# An antibody Fv against 3-aminobutyryl-CoA ammonia lyase

The target is 3-aminobutyryl-CoA ammonia lyase from *Acetoanaerobium sticklandii*.

Target sequence: MKSVLKIRMSAHDAHYGGGLVDGARMLQLFGDVATELLIMNDGDEGLFKAYDMVEFMAPVFAGDYIEVEGSITEQGNTSRKMIFEARKVIVPRTDINDSACDVLETPIVVCRASGTCVVPKDKQRK

Starting Fv, with VH and VL each numbered sequentially: VH: QITLKESGPTLVKPTQTLTLTCTVSGFSVINAVINWIRQPPGKALEWLGVILDGNRTRYNAAFMSRLTITKDNSKNQVVLTMNNMDPVDTATYYCARMGFLSGTLALDYWGQGTLVTVSS VL: DIQMTQSPSSLSASVGDRVTITCKASQDIKSFLAWYQQKPGKAPKLLIYDASTRYTGVPDRFSGSGYGTDFTFTISSLQPEDIATYFCQQGYGIYLTFGQGTKLEIK

The predicted pose of the binder on its target:
Amino acid sequence: MKSVLKIRMSAHDAHYGGGLVDGARMLQLFGDVATELLIMNDGDEGLFKAYDMVEFMAPVFAGDYIEVEGSITEQGNTSRKMIFEARKVIVPRTDINDSACDVLETPIVVCRASGTCVVPKDKQRK
Amino acid sequence: QITLKESGPTLVKPTQTLTLTCTVSGFSVINAVINWIRQPPGKALEWLGVILDGNRTRYNAAFMSRLTITKDNSKNQVVLTMNNMDPVDTATYYCARMGFLSGTLALDYWGQGTLVTVSS
Amino acid sequence: DIQMTQSPSSLSASVGDRVTITCKASQDIKSFLAWYQQKPGKAPKLLIYDASTRYTGVPDRFSGSGYGTDFTFTISSLQPEDIATYFCQQGYGIYLTFGQGTKLEIK
Repeated sequence: MKSVLKIRMSAHDAHYGGGLVDGARMLQLFGDVATELLIMNDGDEGLFKAYDMVEFMAPVFAGDYIEVEGSITEQGNTSRKMIFEARKVIVPRTDINDSACDVLETPIVVCRASGTCVVPKDKQRK
Repeated sequence: QITLKESGPTLVKPTQTLTLTCTVSGFSVINAVINWIRQPPGKALEWLGVILDGNRTRYNAAFMSRLTITKDNSKNQVVLTMNNMDPVDTATYYCARMGFLSGTLALDYWGQGTLVTVSS
Repeated sequence: DIQMTQSPSSLSASVGDRVTITCKASQDIKSFLAWYQQKPGKAPKLLIYDASTRYTGVPDRFSGSGYGTDFTFTISSLQPEDIATYFCQQGYGIYLTFGQGTKLEIK
């Protein structure tokens, strides 16, 4: 079971000099993917309990297209362990012109994480 | 093993154009973030600029009119070009890889540096 | 443009001493600060990132702290091989700036 989200980084997402996007933006997107996984699996939005690993691997800039993927790796009575990966898949080519972009032959991994979500037994509908 | 090495002329005359090449090994330049930094003798480090994935560049405003950074993917190299050299540009020039370390942009691998003297 | 100001410009200490160097940013840079060691004739070497995290292979005697604008780098027990110049660098955005450096000498 997988959830995939693709989103373009806006100028509003860039809080730092040179169009750099805050790493926290990736964690927001992981939260969205986690919620979708819980809805598909349990019929409830659930709760994100904790991350056990977060690794920021490459910077993200305004105009980048980010593909975020998540999946459930272990299922307990109330716990759902998950892994997440965010990848840069399209980048601006401002060296060519203001609107040029490339689809990357090989996506660039920008963030990986693992964590645990919970759905209380009385809220599980599936 | 990750390495970077600067190469190019060690002596340049005033008004000439400097071209330095950074050759990297142990990783591909295609998606790498490579910086150029210089250090005048006995002085502080000066950040010159950076080339990112997608060949995007950012330059120190003080140098942007004279400075060009490009990638040569086939040779796994980054090239610095600096026009209209002056004796005040005498410095050791470094290329360095930028890591993204817990949200901090930091230079985790440096070349050994190359001294460029600008003199008549 | 974010300015980084180090103090002191130089210092002299004995082996075993605790050494403290400070770095001040002209604006809030949160924890996005790195420290480097540069030995004579060599390239800088990354010691600390994210204000307080040691880079891999860096001895425990090196530490950093701070948040916002005021940052501190500490050598808990100075060793003879620690003769170097130390620099801070802000990594808040893609436009990097460095402190002017602190030259450390052994008495």

All structures and changes in binding described here are computed, and none has been measured.

## Around the target's Tyr16 loop and Ile108

Step 1 combines VH V33Y in CDR-H1 with VL G93E in CDR-L3, and the variant ranks higher than the start. VH Val33 has no lasting contact with the target, whereas the longer tyrosine lies against target Pro59 and Phe61 and hydrogen-bonds to Lys88. VL Gly93 only grazes target Tyr16, Gly17 and Leu20, while glutamate packs against Gly17. Both larger side chains plausibly fill unused space, though their contributions cannot be separated. This variant becomes the baseline, the design on which the next mutations are made and against which they are judged.

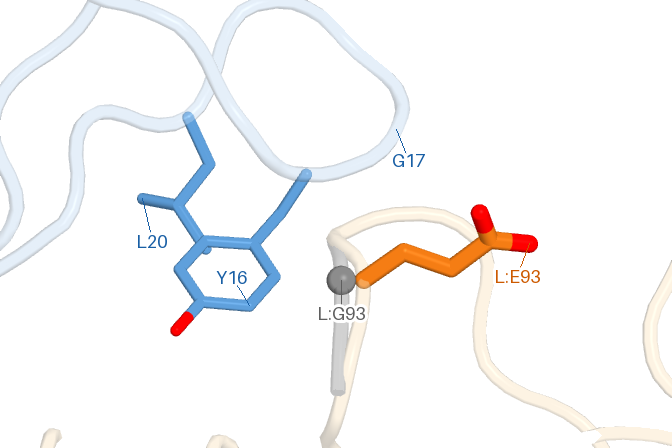
VL G93E beside target Tyr16, Gly17 and Leu20, with the old side chain in gray, the new one in orange and target residues in blue. Here and below, any dashes link polar atoms that lie close in one sampled model; some don't hold up in repeat predictions, and the text doesn't count them.

Step 2 makes VH R58H in CDR-H2 and VL Y55F in CDR-L2, leaving computed binding about the same. VH Arg58 hydrogen-bonds to the backbone of target Gly18, and histidine replaces that bond with packing. VL position 55 has no stable contact with either ring. Elsewhere, VH Leu105 gains packing against target Pro59, while some packing against Phe61 and Gly17 disappears. The gains and losses may cancel, and neither mutation is kept.

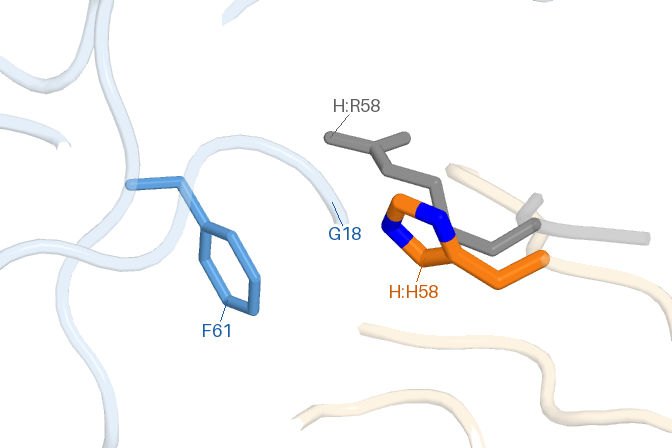
VH R58H with target Gly18 and Phe61.

In step 3, VH N31M in CDR-H1 and VL Y92I in CDR-L3 give a variant that ranks level with the baseline. Methionine rests on target Ile108 as asparagine does, and isoleucine takes over the packing against target Tyr16. VH Arg56 picks up target Pro92, while VH Tyr33 loses its hydrogen bond to Lys88. Greater hydrophobicity against the same partners seems to add little in this pairing, so the baseline stands.

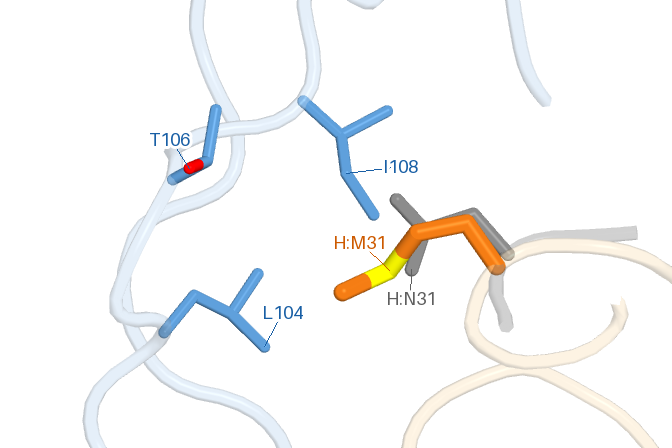
VH N31M with target Leu104, Thr106 and Ile108.

Step 4 pairs VL Y92F with VL I94L, both in CDR-L3, and computed binding goes down sharply. In the baseline, VL Tyr92 lies against target Tyr16, and VL Ile94 against Gly18 and Phe61. The variant cannot be placed reliably on the target, so there are no new contacts to explain the loss. Both mutations look conservative, but moving the branch point from isoleucine's position to leucine's could disturb a close fit. Neither can be blamed alone, and both are discarded.

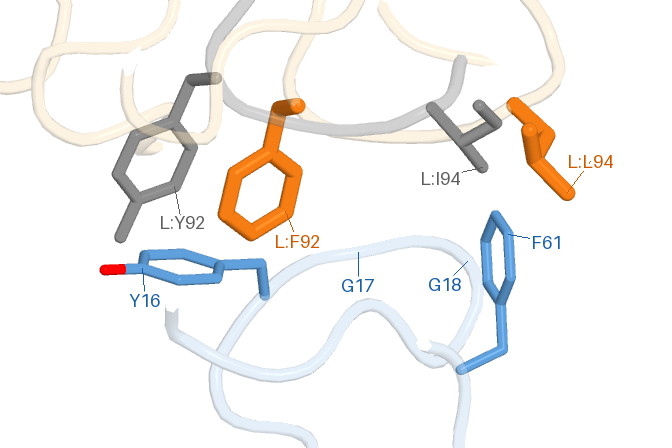
VL Y92F and I94L with target Tyr16, Gly17, Gly18 and Phe61.

Step 5 introduces VL K30E in CDR-L1 together with VL Y92L, and computed binding goes up. Glutamate hydrogen-bonds to target Tyr16 as lysine does, and leucine preserves the packing against that ring. The contacts therefore do not explain the gain. A tyrosine hydroxyl can both donate and accept hydrogen bonds, which may be why oppositely charged partners can serve. Both mutations enter the baseline.

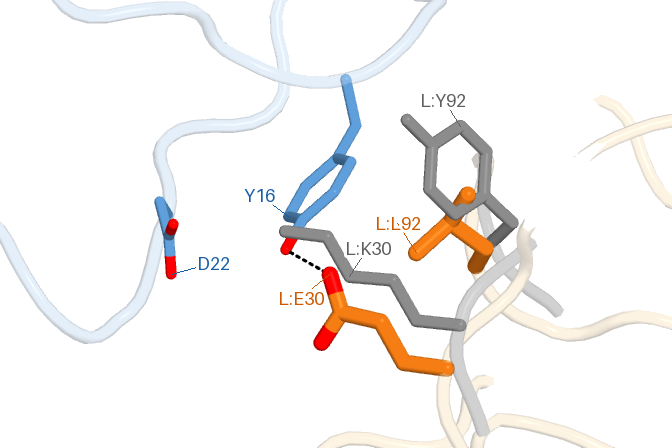
VL Y92L and K30E with target Tyr16 and Asp22.

## CDR-H2 and the neighbouring loops

Step 6 tests VH G54A alone, with no appreciable change in rank. The backbone hydrogen bond to target Arg93 survives, and the added methyl group meets Val91. CDR-L3 gains packing against target Tyr16 and a backbone bond to Gly17, but VL Ile94 leaves Phe61 and VH Tyr33 loses its bond to Lys88. There appears to be room for a small side chain, without net benefit, and glycine stays.

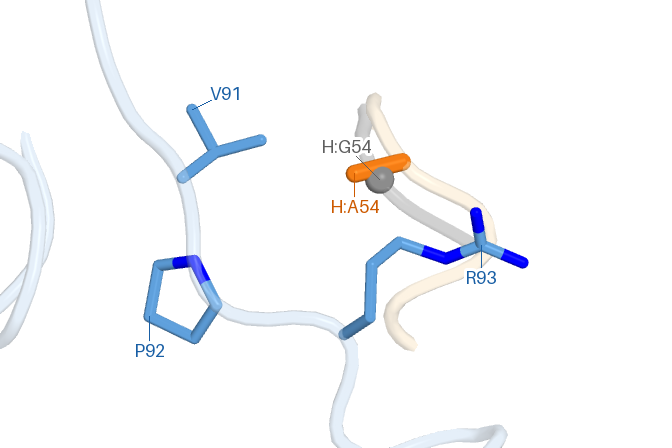
VH G54A with target Val91, Pro92 and Arg93.

Step 7 joins VH R58T to VH F100I in CDR-H3, and the result ranks far lower. The mutations remove an arginine that bonds to and packs against target Gly18, and a ring that spans target Phe56, Met57, Ala58 and Pro59. No dependable model of the complex emerges. The shorter, β-branched replacements may fail to reach these surfaces, although the pair does not show which matters more. Neither is retained.

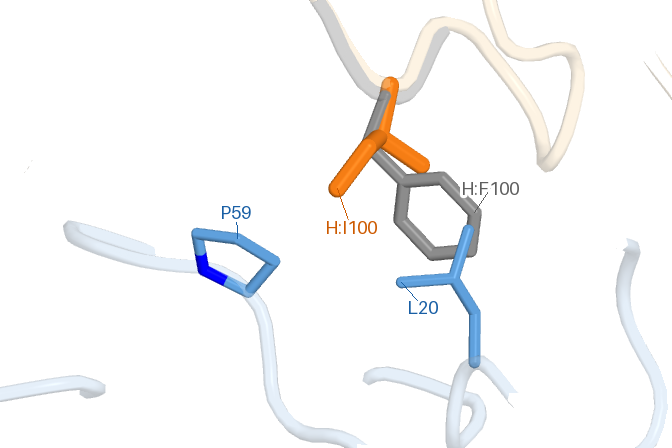
VH F100I with target Leu20 and Pro59, the old binder superimposed on the new pose.

With the single mutation VH R56Y in step 8, computed binding drops steeply. VH Arg56 packs against target Phe61 and forms a salt bridge with Asp64, despite lying near the positive charge of Lys88. The tyrosine variant has no convincing bound arrangement. A neutral, rigid ring cannot reproduce a salt bridge, which suggests that the charge and reach of arginine help to locate the loop. The baseline keeps arginine.

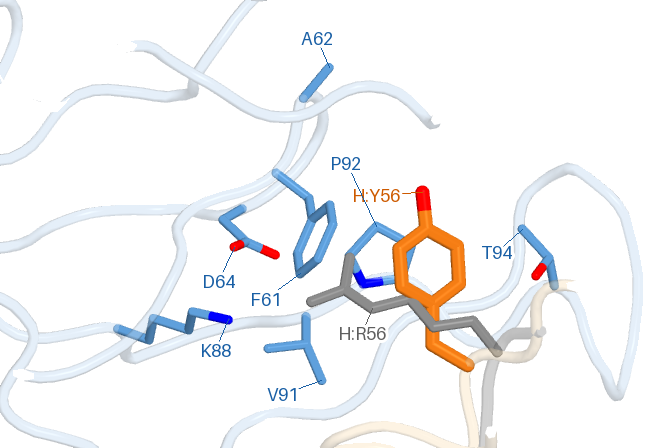
VH R56Y amid target residues including Phe61, Asp64, Lys88 and Pro92.

Step 9, VH R56H with VH L105W in CDR-H3, ranks far below the baseline. Histidine is shorter than arginine and mostly neutral, making it a poor partner for target Asp64. Tryptophan adds bulk where VH Leu105 only brushes target Leu20 and Pro59. The modelled complex is too uncertain to interpret, but step 8 suggests that losing arginine could be enough to cause the fall. Both mutations are dropped.

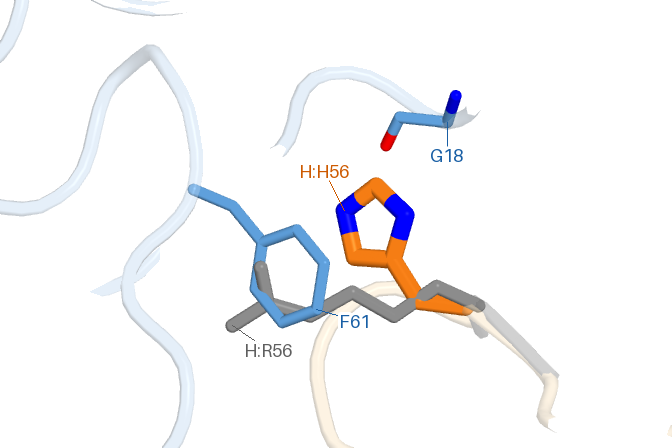
VH R56H with target Gly18 and Phe61, the old binder superimposed on the new pose.

Step 10 lengthens an acidic side chain through VH D53E, and computed binding holds steady. Both acids form a salt bridge with target Lys88. Glutamate adds packing against Lys88 and Ile108, but also approaches the target's negatively charged Asp64. VL Glu93 gains contact with target Tyr16, while VH Tyr33 loses its bond to Lys88. The costs may offset the extra packing, and aspartate remains.

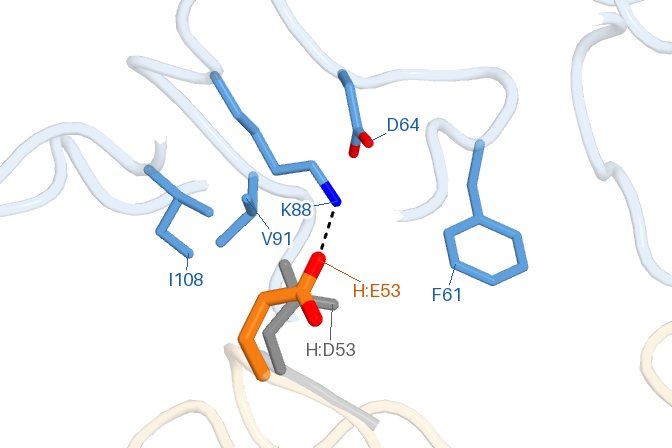
VH D53E with target Phe61, Asp64, Lys88, Val91 and Ile108.

Step 11 combines VH L52I and VH F100Y, and the variant ranks slightly higher. Isoleucine meets target Phe61 just as leucine does, and tyrosine covers the same target stretch as phenylalanine, from Phe56 to Pro59. The other difference, VH Asp53 now lying near target Asp64, is hardly favorable, so the contacts leave this small gain unexplained. Both mutations are carried forward.

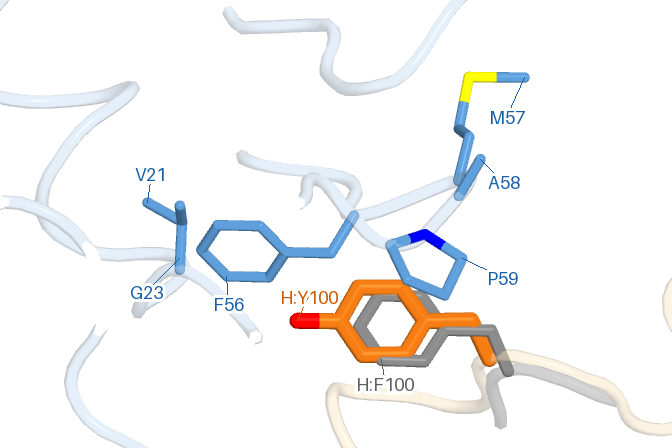
VH F100Y with target Val21, Gly23 and the stretch from Phe56 to Pro59.

In step 12, VH D53E and VH R58H are made together, and the rank is essentially unchanged. Glutamate keeps the contacts of aspartate, including the salt bridge to target Lys88, and also reaches Val91. Histidine stays against target Gly18 but gives up the hydrogen bond. VL Glu30 gains packing against target Tyr16, and VL Ile94 a backbone bond to Gly17. As in steps 2 and 10, these replacements seem merely tolerated, and neither is adopted.

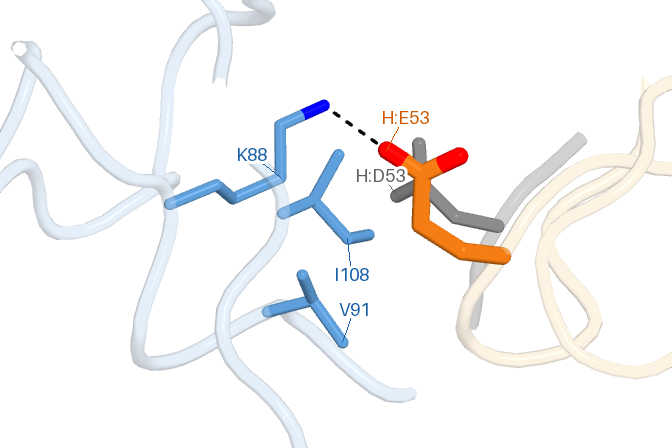
VH D53E with target Lys88, Val91 and Ile108.

Step 13 makes VH G54F and VH R56I, and computed binding goes down by a wide margin. Phenylalanine spreads over target Val91, Arg93, Asp102 and Leu104, but the backbone bond to Arg93 is lost. Isoleucine touches target Asp95, whereas arginine pairs with Asp64 and lies against Pro92. Elsewhere, contacts appear with target Gly23, Leu20 and Tyr16, and VH Asn31 leaves Ile108. The new contacts apparently cannot replace the lost polar ones, and the baseline is unchanged.

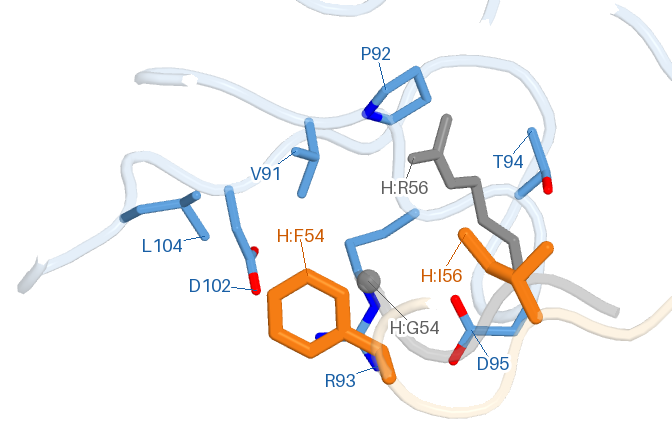
VH R56I and G54F with target Val91 through Asp95, Asp102 and Leu104.

Step 14 couples VH R56Q with VL I94W and ranks much lower. Glutamine keeps the packing against target Pro92 and hydrogen-bonds to its backbone and to Thr94, but forms no salt bridge with Asp64. VL Ile94 only skims the target in this baseline, while tryptophan packs against Gly18 and bonds to its backbone. VH Arg58 loses its own bond to Gly18 and VH Asn55 leaves target Asp95, although CDR-L1 gains packing against Tyr16. The missing charge is a likely cause, with tryptophan possibly contributing, and both mutations are rejected.

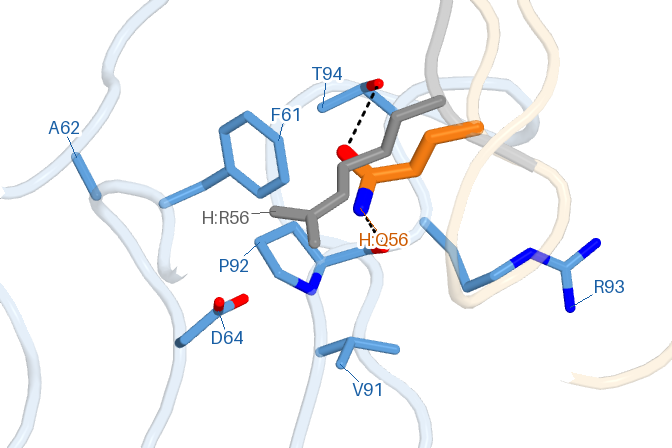
VH R56Q amid target residues including Asp64, Pro92 and Thr94.

## Around the target's Pro59, Phe61 and Tyr16

Step 15 tries VH Y33L with VL E30R, and computed binding stays about where it is. Leucine keeps the tyrosine's contact with target Pro59 but not with Phe61, and VH Leu105 also settles against Pro59. Arginine maintains the hydrogen bond to target Tyr16 and adds a salt bridge to Asp22. The effects may cancel, or each may be small. Neither mutation is kept.

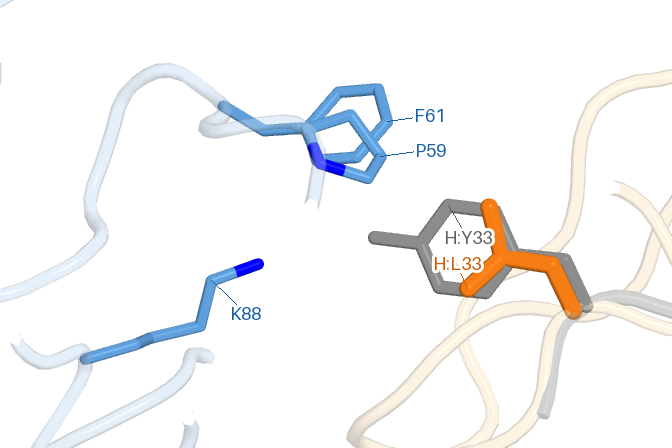
VH Y33L with target Pro59, Phe61 and Lys88.

Step 16 makes VL F32K in CDR-L1, and computed binding goes up a little. Phenylalanine has only a glancing contact with target Tyr16, and lysine has no persistent contact at all. The gain belongs to this mutation, but no direct interaction accounts for it. Lysine joins the baseline.

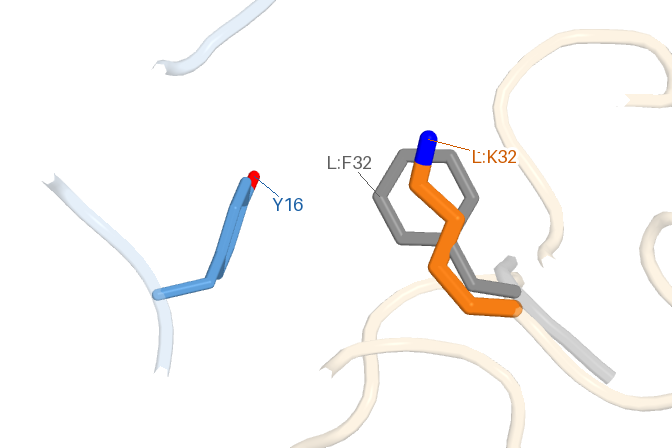
VL F32K with target Tyr16.

Step 17 brings together VH Y33L, VH R58F and VL Y95F, and the variant ranks slightly higher. VH Leu33 again holds target Pro59 and gives up Phe61. VH Phe58 loses the arginine's hydrogen bond but packs against both target Gly18 and Phe61, perhaps making up for the smaller residue at position 33. In CDR-L3, VL Phe95 covers target Gly17 and Gly18 as tyrosine does. VH Leu105 gains packing against Pro59, and VL Ile94 a backbone bond to Gly17. No single mutation can be credited, and all three are kept.

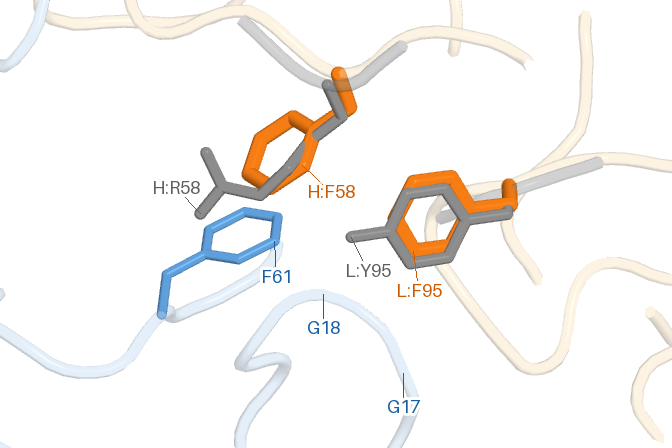
VH R58F and VL Y95F with target Gly17, Gly18 and Phe61.

## The interface as a whole

The design from step 17 is the best of the series. It ranks far higher than the start, and its interface is predicted with confidence. Relative to the start, it carries VH V33L, L52I, R58F and F100Y, and VL K30E, F32K, Y92L, G93E and Y95F.

Final Fv: VH: QITLKESGPTLVKPTQTLTLTCTVSGFSVINALINWIRQPPGKALEWLGVIIDGNRTFYNAAFMSRLTITKDNSKNQVVLTMNNMDPVDTATYYCARMGYLSGTLALDYWGQGTLVTVSS VL: DIQMTQSPSSLSASVGDRVTITCKASQDIESKLAWYQQKPGKAPKLLIYDASTRYTGVPDRFSGSGYGTDFTFTISSLQPEDIATYFCQQGLEIFLTFGQGTKLEIK

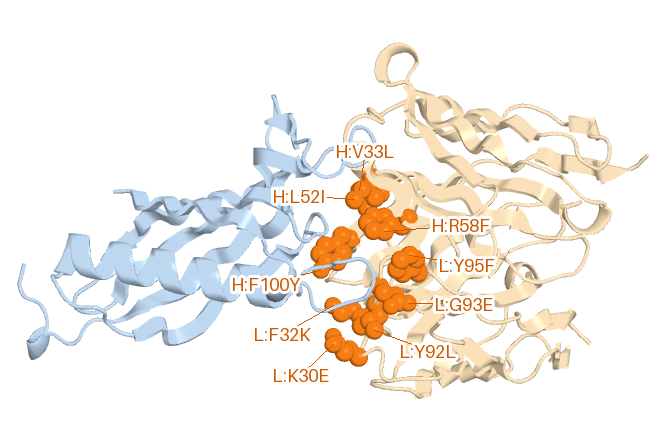
The final complex, with the target in pale blue, the binder in pale orange and side chains that differ from the start as orange spheres.

The predictions favor a CDR-H2 that complements the target's neighbouring charges, with arginine at VH 56 for Asp64 and either acidic residue at VH 53 for Lys88. Glycine or alanine at VH 54 preserves the backbone bond to target Arg93.

Beside this polar patch, they favor nonpolar packing. An aromatic ring at VH 100 covers target Phe56 to Pro59, leucine or tyrosine at VH 33 meets Pro59, and isoleucine or leucine at VH 52 meets Phe61. Arginine, histidine and phenylalanine at VH 58 all reach target Gly18, so a hydrogen bond there seems optional. Along the target's Tyr16 to Gly18 loop, the preferred VL combination is a hydrogen-bonding residue at 30, leucine at 92, glutamate at 93, isoleucine at 94 and an aromatic ring at 95. Lysine has a slight edge over phenylalanine at VL 32.

The predictions argue most clearly against replacing VH Arg56, since every variant without it ranks far lower, even when new contacts form. Replacing VL Ile94 also calls for caution, as do VH G54F, R58T, F100I and L105W and VL Y92F, although each of these is tested only alongside another mutation.